The surface covered by this nanobody was a patch of helices and adjoining loops on a glutathione transferase from Pentapetalae, where aromatic side chains lay among charged and polar ones. All structures and binding outcomes described here were predictions from modeled complexes, and none was measured.

Target sequence: MASLYKHEDLPPPLDSTASPPPLFDGTTRLYIAYSCPFAQRVWIIRNYKGLQDKIKLVPINLQNRPAWYKEKVYAGNKVPSLEHNGKVIGESIDLIKYVDSNFEGPSLFPDDPAKRKFGEDLISYLDKFVGGVYTSFQSDPVKEANAQFDYLENALNKFDDGPFFLGQLSLVDIAYIPFVERFQIFLSEAFKYDITAGRPKLALWIEELNKIDAYKVTKTNPKELVEFYKKRFLNDQH

Starting nanobody (VHH) sequence: QVQLVESGGGLVQPGRSLRLSCAASGYVILVKAMAWYRQAPGKQRELVASIDFDDSTDYADSVKGRFTISRDNGKNTVYLQMNSLKPEDTAVYYCNVYLSDYWGQGTQVTVSS

Predicted structure:
Amino acid sequence: MASLYKHEDLPPPLDSTASPPPLFDGTTRLYIAYSCPFAQRVWIIRNYKGLQDKIKLVPINLQNRPAWYKEKVYAGNKVPSLEHNGKVIGESIDLIKYVDSNFEGPSLFPDDPAKRKFGEDLISYLDKFVGGVYTSFQSDPVKEANAQFDYLENALNKFDDGPFFLGQLSLVDIAYIPFVERFQIFLSEAFKYDITAGRPKLALWIEELNKIDAYKVTKTNPKELVEFYKKRFLNDQH
Amino acid sequence: QVQLVESGGGLVQPGRSLRLSCAASGYVILVKAMAWYRQAPGKQRELVASIDFDDSTDYADSVKGRFTISRDNGKNTVYLQMNSLKPEDTAVYYCNVYLSDYWGQGTQVTVSS
């Protein structure tokens, strides 16, 4: 299925020398960092719904942040955040639900009660999935990450009407893919661990998501990711 | 369920240093932003420092240049290094999953001559 994605030139990140945009002028703004997997969730849904002209992208340099972001936009000083209707809302899972329900474009939340229930269960599992894989980086992913990717493989078998967690593309896929993308890259490069080996549903899921332009244009830089994860997780092992 | 246990508080003279530790359960320091707050007697709890997933940090103006937040993923521990301590730093210090209701029990820091 073709997305409503509109091609755009990505703006450079704003650092401490940058002036703020005209804050709270009726423009809806999504504040992100290009490397942030949490911000990537909201960036994907904005793209998938074709909202590039309705929700302006404002990337922030997290290593050299503008003072006005904390002082005038979002006191939590985190990304993502959404400036909309005179207010600023944070937290990426809340934001993808907010964008799905408050903006036009294809719905990413199913009406089927069984799919809704399972979707909420998968959303609730997100922190355990991500934390479990991160924990394995500090021991032995070949031995300890299998359970987490097997969980996803089994979850992808729940419905048979498409390759995504709820059959058709949903907020669940958008919530998981930023982390699965990063884990595939890092586990392959650092541990020679192929997350798709023996997991045909997971392999298909990744393949089908990589056909979606709204997601593809948000993907992380593999070399920068590997360097970041090595610094964050592997230096403590030495 | 998230458990946070602070340690390293005590009584010290002005100008000295302390390092606070926050031992966290499970995977929480790996996936969440973490913070240190403090509460002096009769005052509201205030944010001292926070550290995000990318190790970027933020500090209260009153502690900038003197305090450093850090984490050790292998030990599931967040630290607050407190240098050049002042009597105004006297408070109970709390570890917190940033922007959440998960708090430790606190550790007392008293700076007095």

Residues were numbered sequentially along each chain, without an antibody numbering scheme. Each mutant was made from, and compared with, the best design up to that point, called the working design.

The first mutant changed leucine 30 to isoleucine and lysine 32 to arginine in the binder's CDR1 loop. Leu30 had rested on target Tyr134 and Phe233, with a backbone hydrogen bond to Arg232, and Lys32 had formed a salt bridge with target Asp127. Predicted binding was stronger, and both changes were kept. Ile30 retained the aromatic contacts without the hydrogen bond, while Arg32 kept the bridge and also packed against Asp127. That closer fit may have helped, though neither change was tested alone.

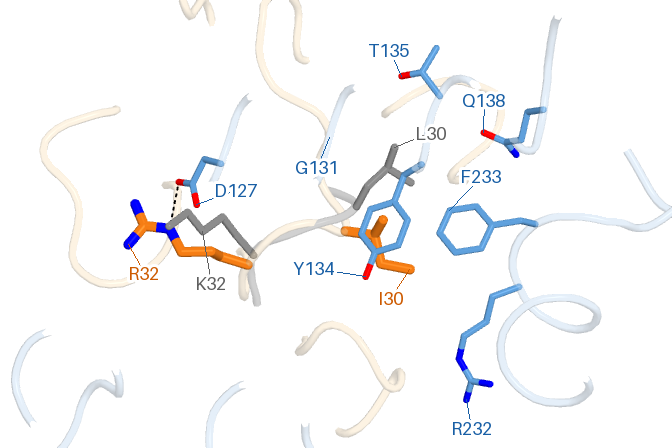
Leucine 30 to isoleucine and lysine 32 to arginine, with old side chains gray, new ones orange and target residues, including Asp127, Tyr134 and Phe233, blue. Only one of the repeated predictions is pictured each time, with dashes for its possible hydrogen bonds; the text counts only contacts that most of the models share.

In the same loop, valine 28 to threonine was paired with arginine 32 to serine. Val28 had touched target Gly131, and Arg32 had engaged target Asp127. This mutant ranked far lower. Thr28 still met Gly131, but Ser32 made no lasting contact, and binder Tyr27 stopped packing against Asp127. Losing the salt bridge was a plausible cause, although threonine may have contributed.

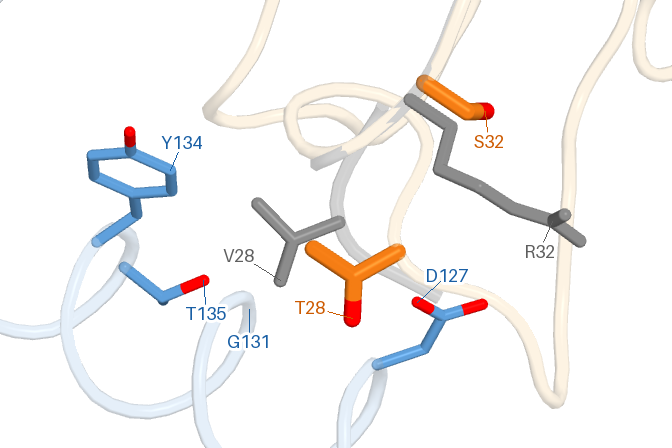
Valine 28 to threonine and arginine 32 to serine, near target Asp127 and Gly131.

In CDR2, phenylalanine 53 to tryptophan replaced a ring that lay against target Cys36, Pro37, Phe38 and Phe228. The change was predicted to be advantageous and entered the working design. Trp53 kept those neighbors, reached target Ser35 and made a backbone hydrogen bond to target Arg232, while binder Asp54 lost its own. The larger ring probably filled this mostly nonpolar pocket better.

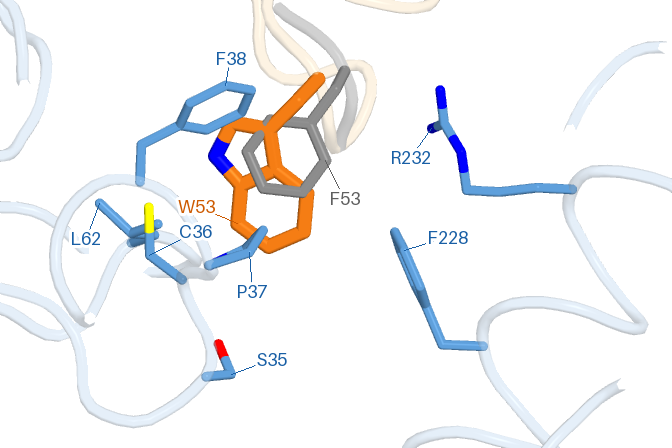
Phenylalanine 53 to tryptophan, among target Ser35, Cys36, Pro37, Phe38 and Phe228.

Alanine 33 to aspartate altered a CDR1 residue in contact with target Lys78. Predicted binding was much weaker, even though Asp33 formed a salt bridge with that lysine. Binder Asp52 also gained a bridge to target Arg65, while binder Leu99 parted from target Glu91. Stripping water from a carboxylate in a spot that had held a methyl group may have cost more than the bridges returned.

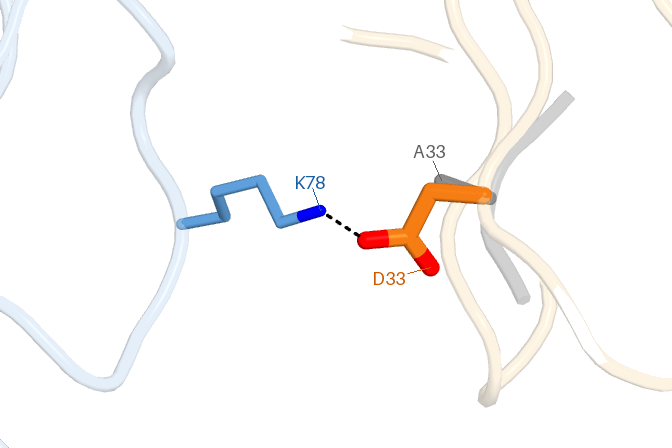
Alanine 33 to aspartate, beside target Lys78.

Aspartate 54 to tyrosine changed a CDR2 residue that leaned on target Phe228. The mutant ranked far below the working design. Tyr54 kept that contact and added target Leu62, and binder Asp52 again paired with target Arg65, so the contacts did not explain the drop.

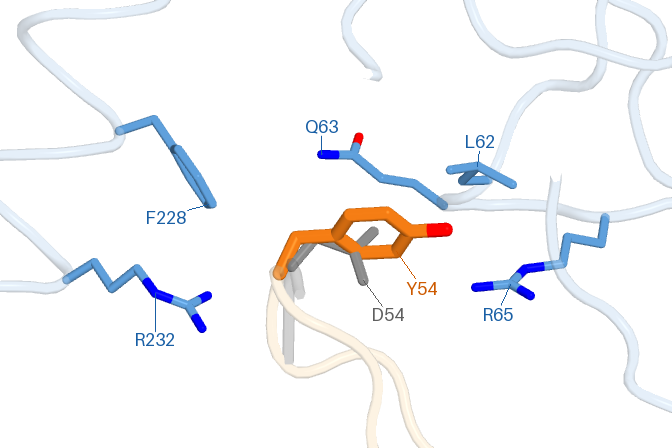
Aspartate 54 to tyrosine, near target Leu62, Phe228 and Arg232.

Isoleucine 30 to glutamate came with aspartate 54 to serine. Both old residues had touched target aromatics: Tyr134 and Phe233 for Ile30, and Phe228 for Asp54. The pair was predicted to be severely damaging, and the binder could not be placed reliably on the target. A charge facing the aromatic patch was a reasonable suspect, but its effect could not be separated from that of serine.

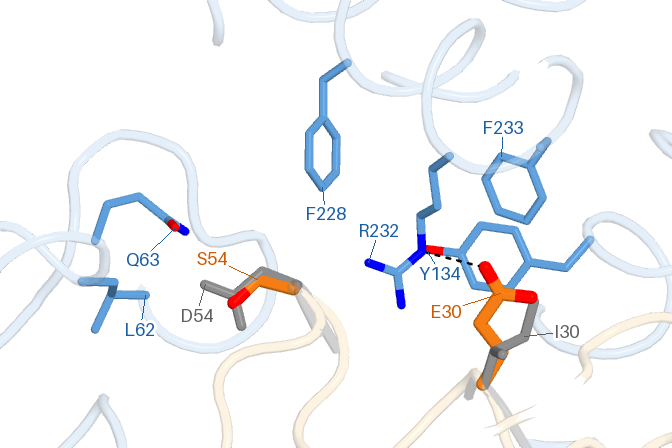
Isoleucine 30 to glutamate and aspartate 54 to serine, with target Tyr134, Phe228 and Phe233.

Further along CDR2, a mutant combined serine 56 to glutamine with aspartate 58 to tyrosine. Ser56 had only grazed target Arg65, whereas Asp58 had a salt bridge to target Lys70 and a hydrogen bond to Asn77. Predicted binding weakened sharply. Gln56 lay against Arg65 and Tyr58 against Lys70, but the polar links were gone, as was binder Leu99's contact with target Glu91. Packing alone was apparently a poor substitute.

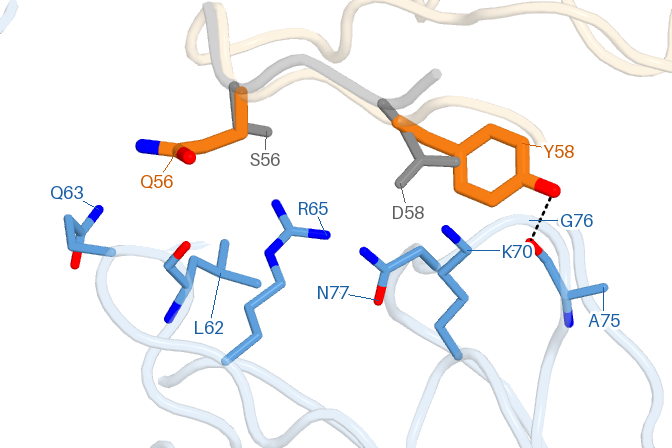
Serine 56 to glutamine and aspartate 58 to tyrosine, near target Arg65, Lys70 and Asn77.

Aspartate 101 to lysine reversed the charge of a CDR3 residue with no persistent target contact. It was predicted to be tolerated, ranking about the same, and the working design kept aspartate. Lys101 did not engage the target either, which probably explained why its charge mattered little.

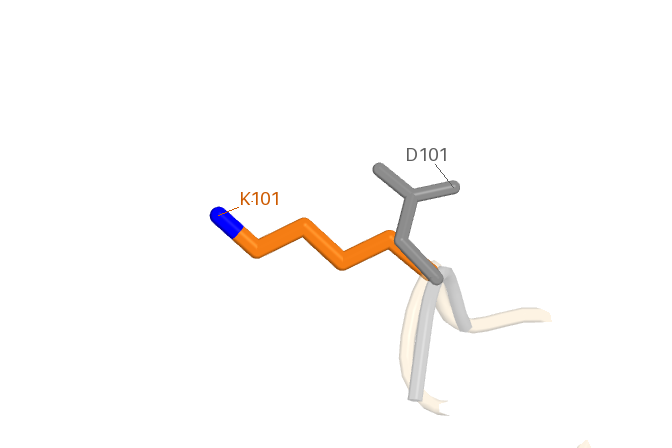
Aspartate 101 to lysine, with no target residue close enough to draw.

Serine 56 to asparagine was then joined by leucine 99 to glycine in CDR3. Ser56 had brushed target Arg65, and Leu99 had sat against target Glu91. The mutant ranked higher and became the working design. Asn56 hydrogen-bonded to the backbone of target Leu62, while Gly99 scarcely reached Glu91. Binder Trp53 now also touched Leu62, and binder Arg32 met target Phe38. The new bond, the room left by glycine, or both may have let the loops settle closer.

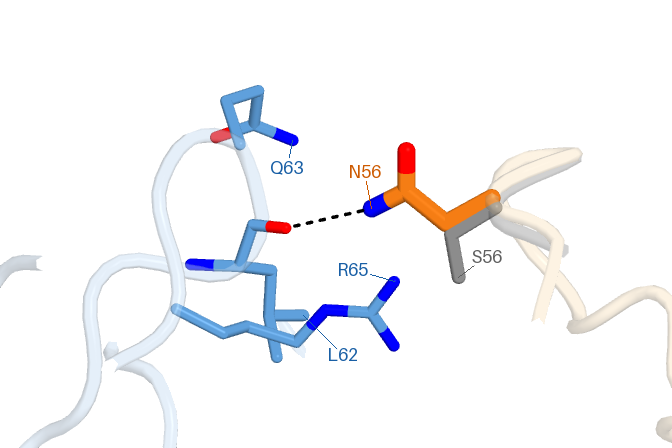
Serine 56 to asparagine, beside target Leu62, Gln63 and Arg65.

Valine 31 to methionine lengthened a CDR1 side chain seated on target Asp127 and Val130. Predicted binding was far weaker. Met31 reached target Tyr134, Phe228 and Phe233 instead. Binder Tyr27 lost its hydrogen bond to Asp127, Arg32 lost its packing there, and binder Asp54 left Phe228. The longer chain seemed to find new partners at its neighbors' expense.

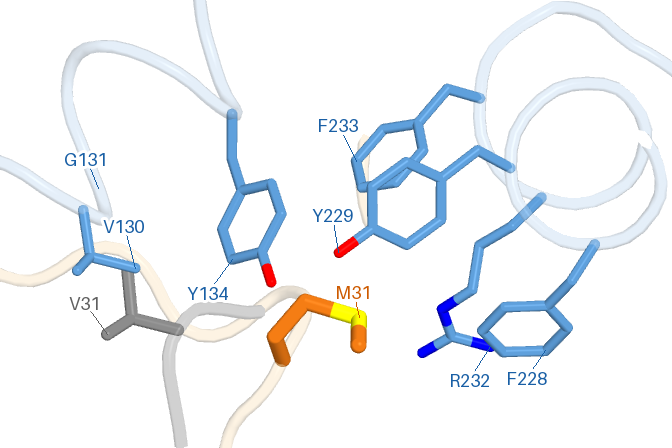
Valine 31 to methionine, among target Val130, Tyr134, Phe228 and Phe233.

Aspartate 52 to glutamate extended a CDR2 residue that rested against target Lys78. This mutant ranked lower. Glu52 gained a salt bridge to the lysine, but binder Ala33 and Ser50 lost their respective packing and hydrogen bond with it, and binder Trp53 slipped off target Leu62. The extra methylene probably disturbed a close arrangement around Lys78.

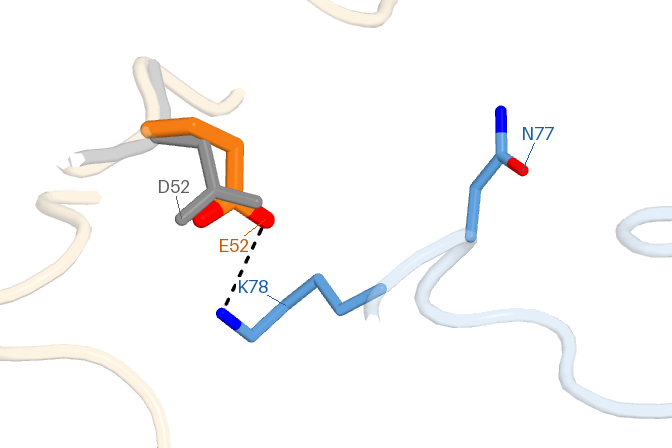
Aspartate 52 to glutamate, next to target Asn77 and Lys78.

Tryptophan 53 to glutamine replaced the ring that spanned target Ser35 through Phe38, Leu62 and Phe228. The change was predicted to be highly damaging. Gln53 retained only Phe38 and the backbone bond to target Arg232. Binder Asn56 also lost its bond to Leu62, and binder Asp52 its contact with target Lys78. A smaller, polar side chain likely left the pocket underfilled.

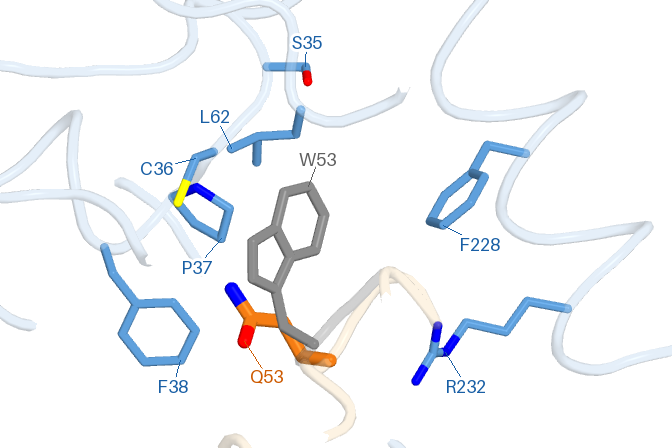
Tryptophan 53 to glutamine, with target Cys36, Pro37, Phe38, Leu62 and Phe228.

Tyrosine 27 to histidine changed a CDR1 residue that both packed against and hydrogen-bonded to target Asp127. Predicted binding was weaker. His27 instead touched target Gly131 and bonded to Thr135. Binder Ile30 gained a backbone bond to target Arg232, but binder Asp55 lost its salt bridge there, and binder Val28 and Arg32 left target Gly131 and Phe38, respectively. The shorter side chain may have shifted the loop.

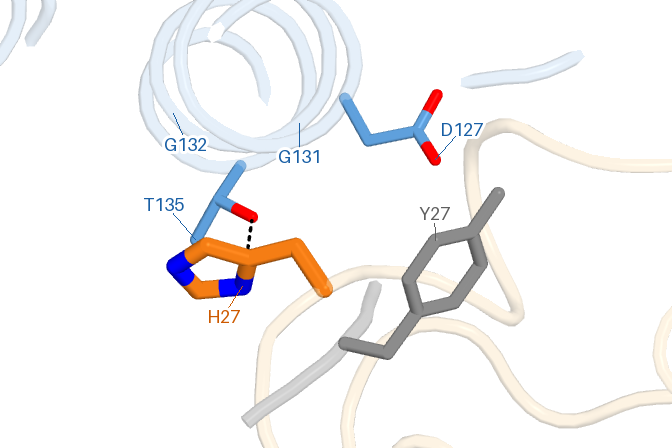
Tyrosine 27 to histidine, near target Asp127, Gly131 and Thr135.

Aspartate 58 to serine and tyrosine 59 to glutamate were made together in CDR2. Asp58 had held target Lys70 and Asn77, and Tyr59 had a backbone hydrogen bond to Lys70. Predicted binding was essentially unchanged, and the pair was not adopted. Ser58 kept the bond to Asn77 and Glu59 the backbone bond, though binder Ser50 lost its bond to target Lys78. Binder Asp61 took over the salt bridge to Lys70, which may have offset the losses.

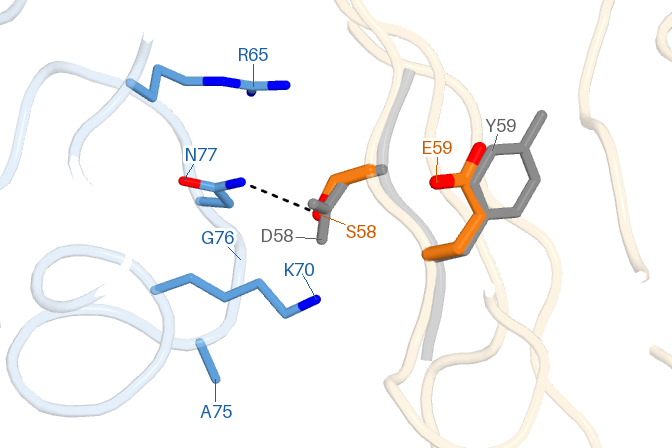
Aspartate 58 to serine and tyrosine 59 to glutamate, beside target Lys70 and Asn77.

Another mutant carried tyrosine 27 to tryptophan and glycine 99 to phenylalanine. Tyr27 had bonded to target Asp127, and Gly99 had lain just within reach of target Glu91. It ranked much lower and yielded no dependable binding geometry. Either bulky ring might have crowded the interface, but there were no reliable contacts to show it.

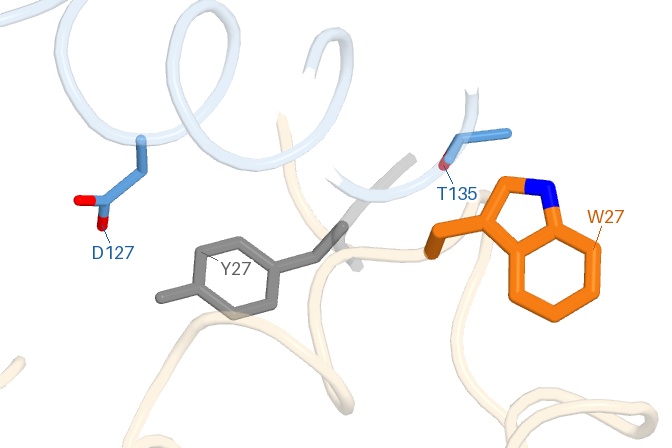
Tyrosine 27 to tryptophan, with the mutant laid onto the earlier design's pose, near target Asp127 and Thr135.

Tryptophan 53 to phenylalanine was combined with tyrosine 98 to isoleucine in CDR3. Trp53 had occupied the pocket by target Phe38, and Tyr98 had lain against target Lys78 and Glu91. Predicted binding fell steeply. Phe53 packed only against target Tyr134 and Phe228, Ile98 kept just Lys78, and binder Ser50 and Asp52 lost that lysine. Phenylalanine had reached the pocket in earlier designs, so its displacement here may have owed something to the change at 98.

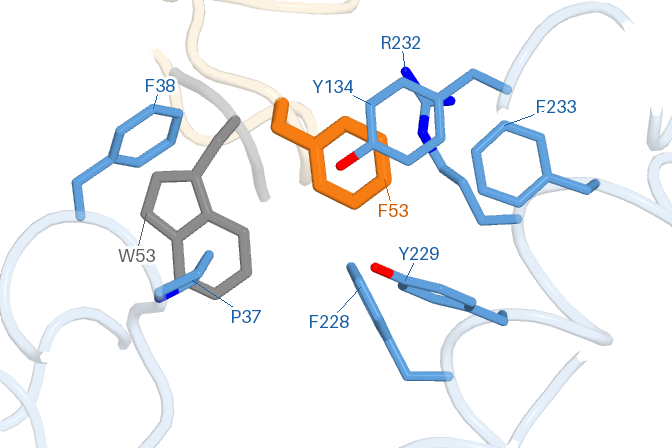
Tryptophan 53 to phenylalanine, among target Pro37, Phe38, Tyr134 and Phe228.

Arginine 32 to methionine accompanied tyrosine 59 to aspartate. Arg32 had touched target Phe38 and bridged to Asp127, while Tyr59 had its backbone bond to target Lys70. The combination was predicted to be very damaging, and no trustworthy placement emerged. Since an acid at 59 had been tolerated in another pair, loss of the positive charge at 32 was the likelier cause.

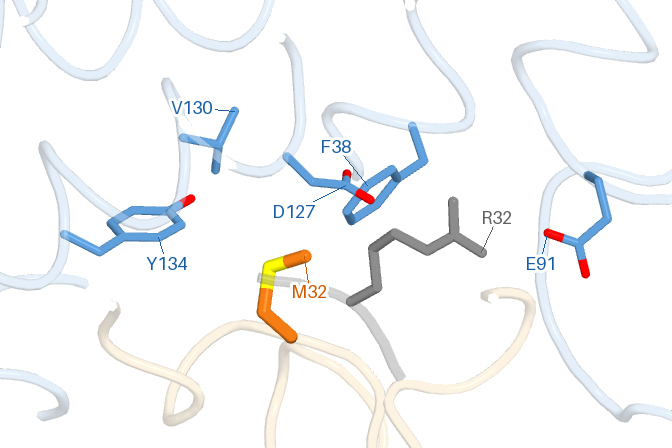
Arginine 32 to methionine, near target Phe38, Glu91 and Asp127.

The best design overall was the ninth mutant, which ranked far higher than the start and had a confidently predicted interface. It carried leucine 30 to isoleucine, lysine 32 to arginine, phenylalanine 53 to tryptophan, serine 56 to asparagine and leucine 99 to glycine.

Final nanobody sequence: QVQLVESGGGLVQPGRSLRLSCAASGYVIIVRAMAWYRQAPGKQRELVASIDWDDNTDYADSVKGRFTISRDNGKNTVYLQMNSLKPEDTAVYYCNVYGSDYWGQGTQVTVSS

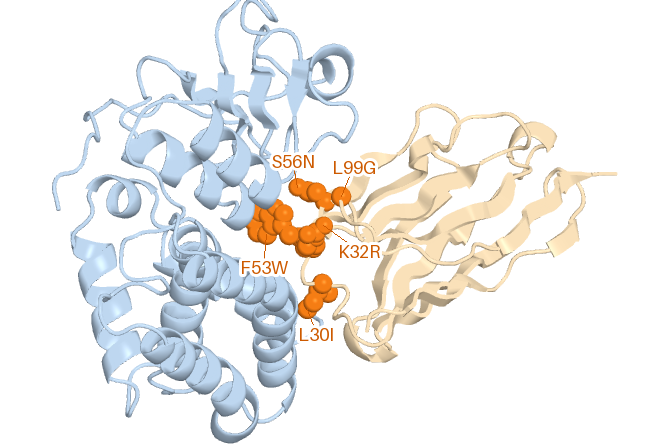
The whole final complex, with the target pale blue, the binder pale orange and side chains that differ from the start as orange spheres.

The predictions favored a large aromatic at binder position 53, with tryptophan best among those tried, filling the space between target Ser35 through Phe38, Leu62 and Phe228. In CDR1 they favored Tyr27, a compact Val31 and a positive Arg32 gathered around target Asp127, plus a nonpolar residue at 30 against target Tyr134 and Phe233. Target Lys78 was best served by the binder's small Ala33, Ser50 and Asp52, with Tyr98 alongside. Short polar residues at binder 56 and 58 suited the target's loops, together with an acid within reach of target Lys70. The evidence for positions 30, 32, 56, 58, 98 and 99 came only from paired changes and was less certain.

The predictions argued against longer side chains at 31 or 52, histidine at 27, aspartate at 33, glutamine at 53 and tyrosine at 54. More tentatively, they disfavored an acid at 30, a neutral residue at 32 and bulk at 58 or 99. An added salt bridge or packing contact was often not enough, particularly when neighboring residues lost their hold on the target.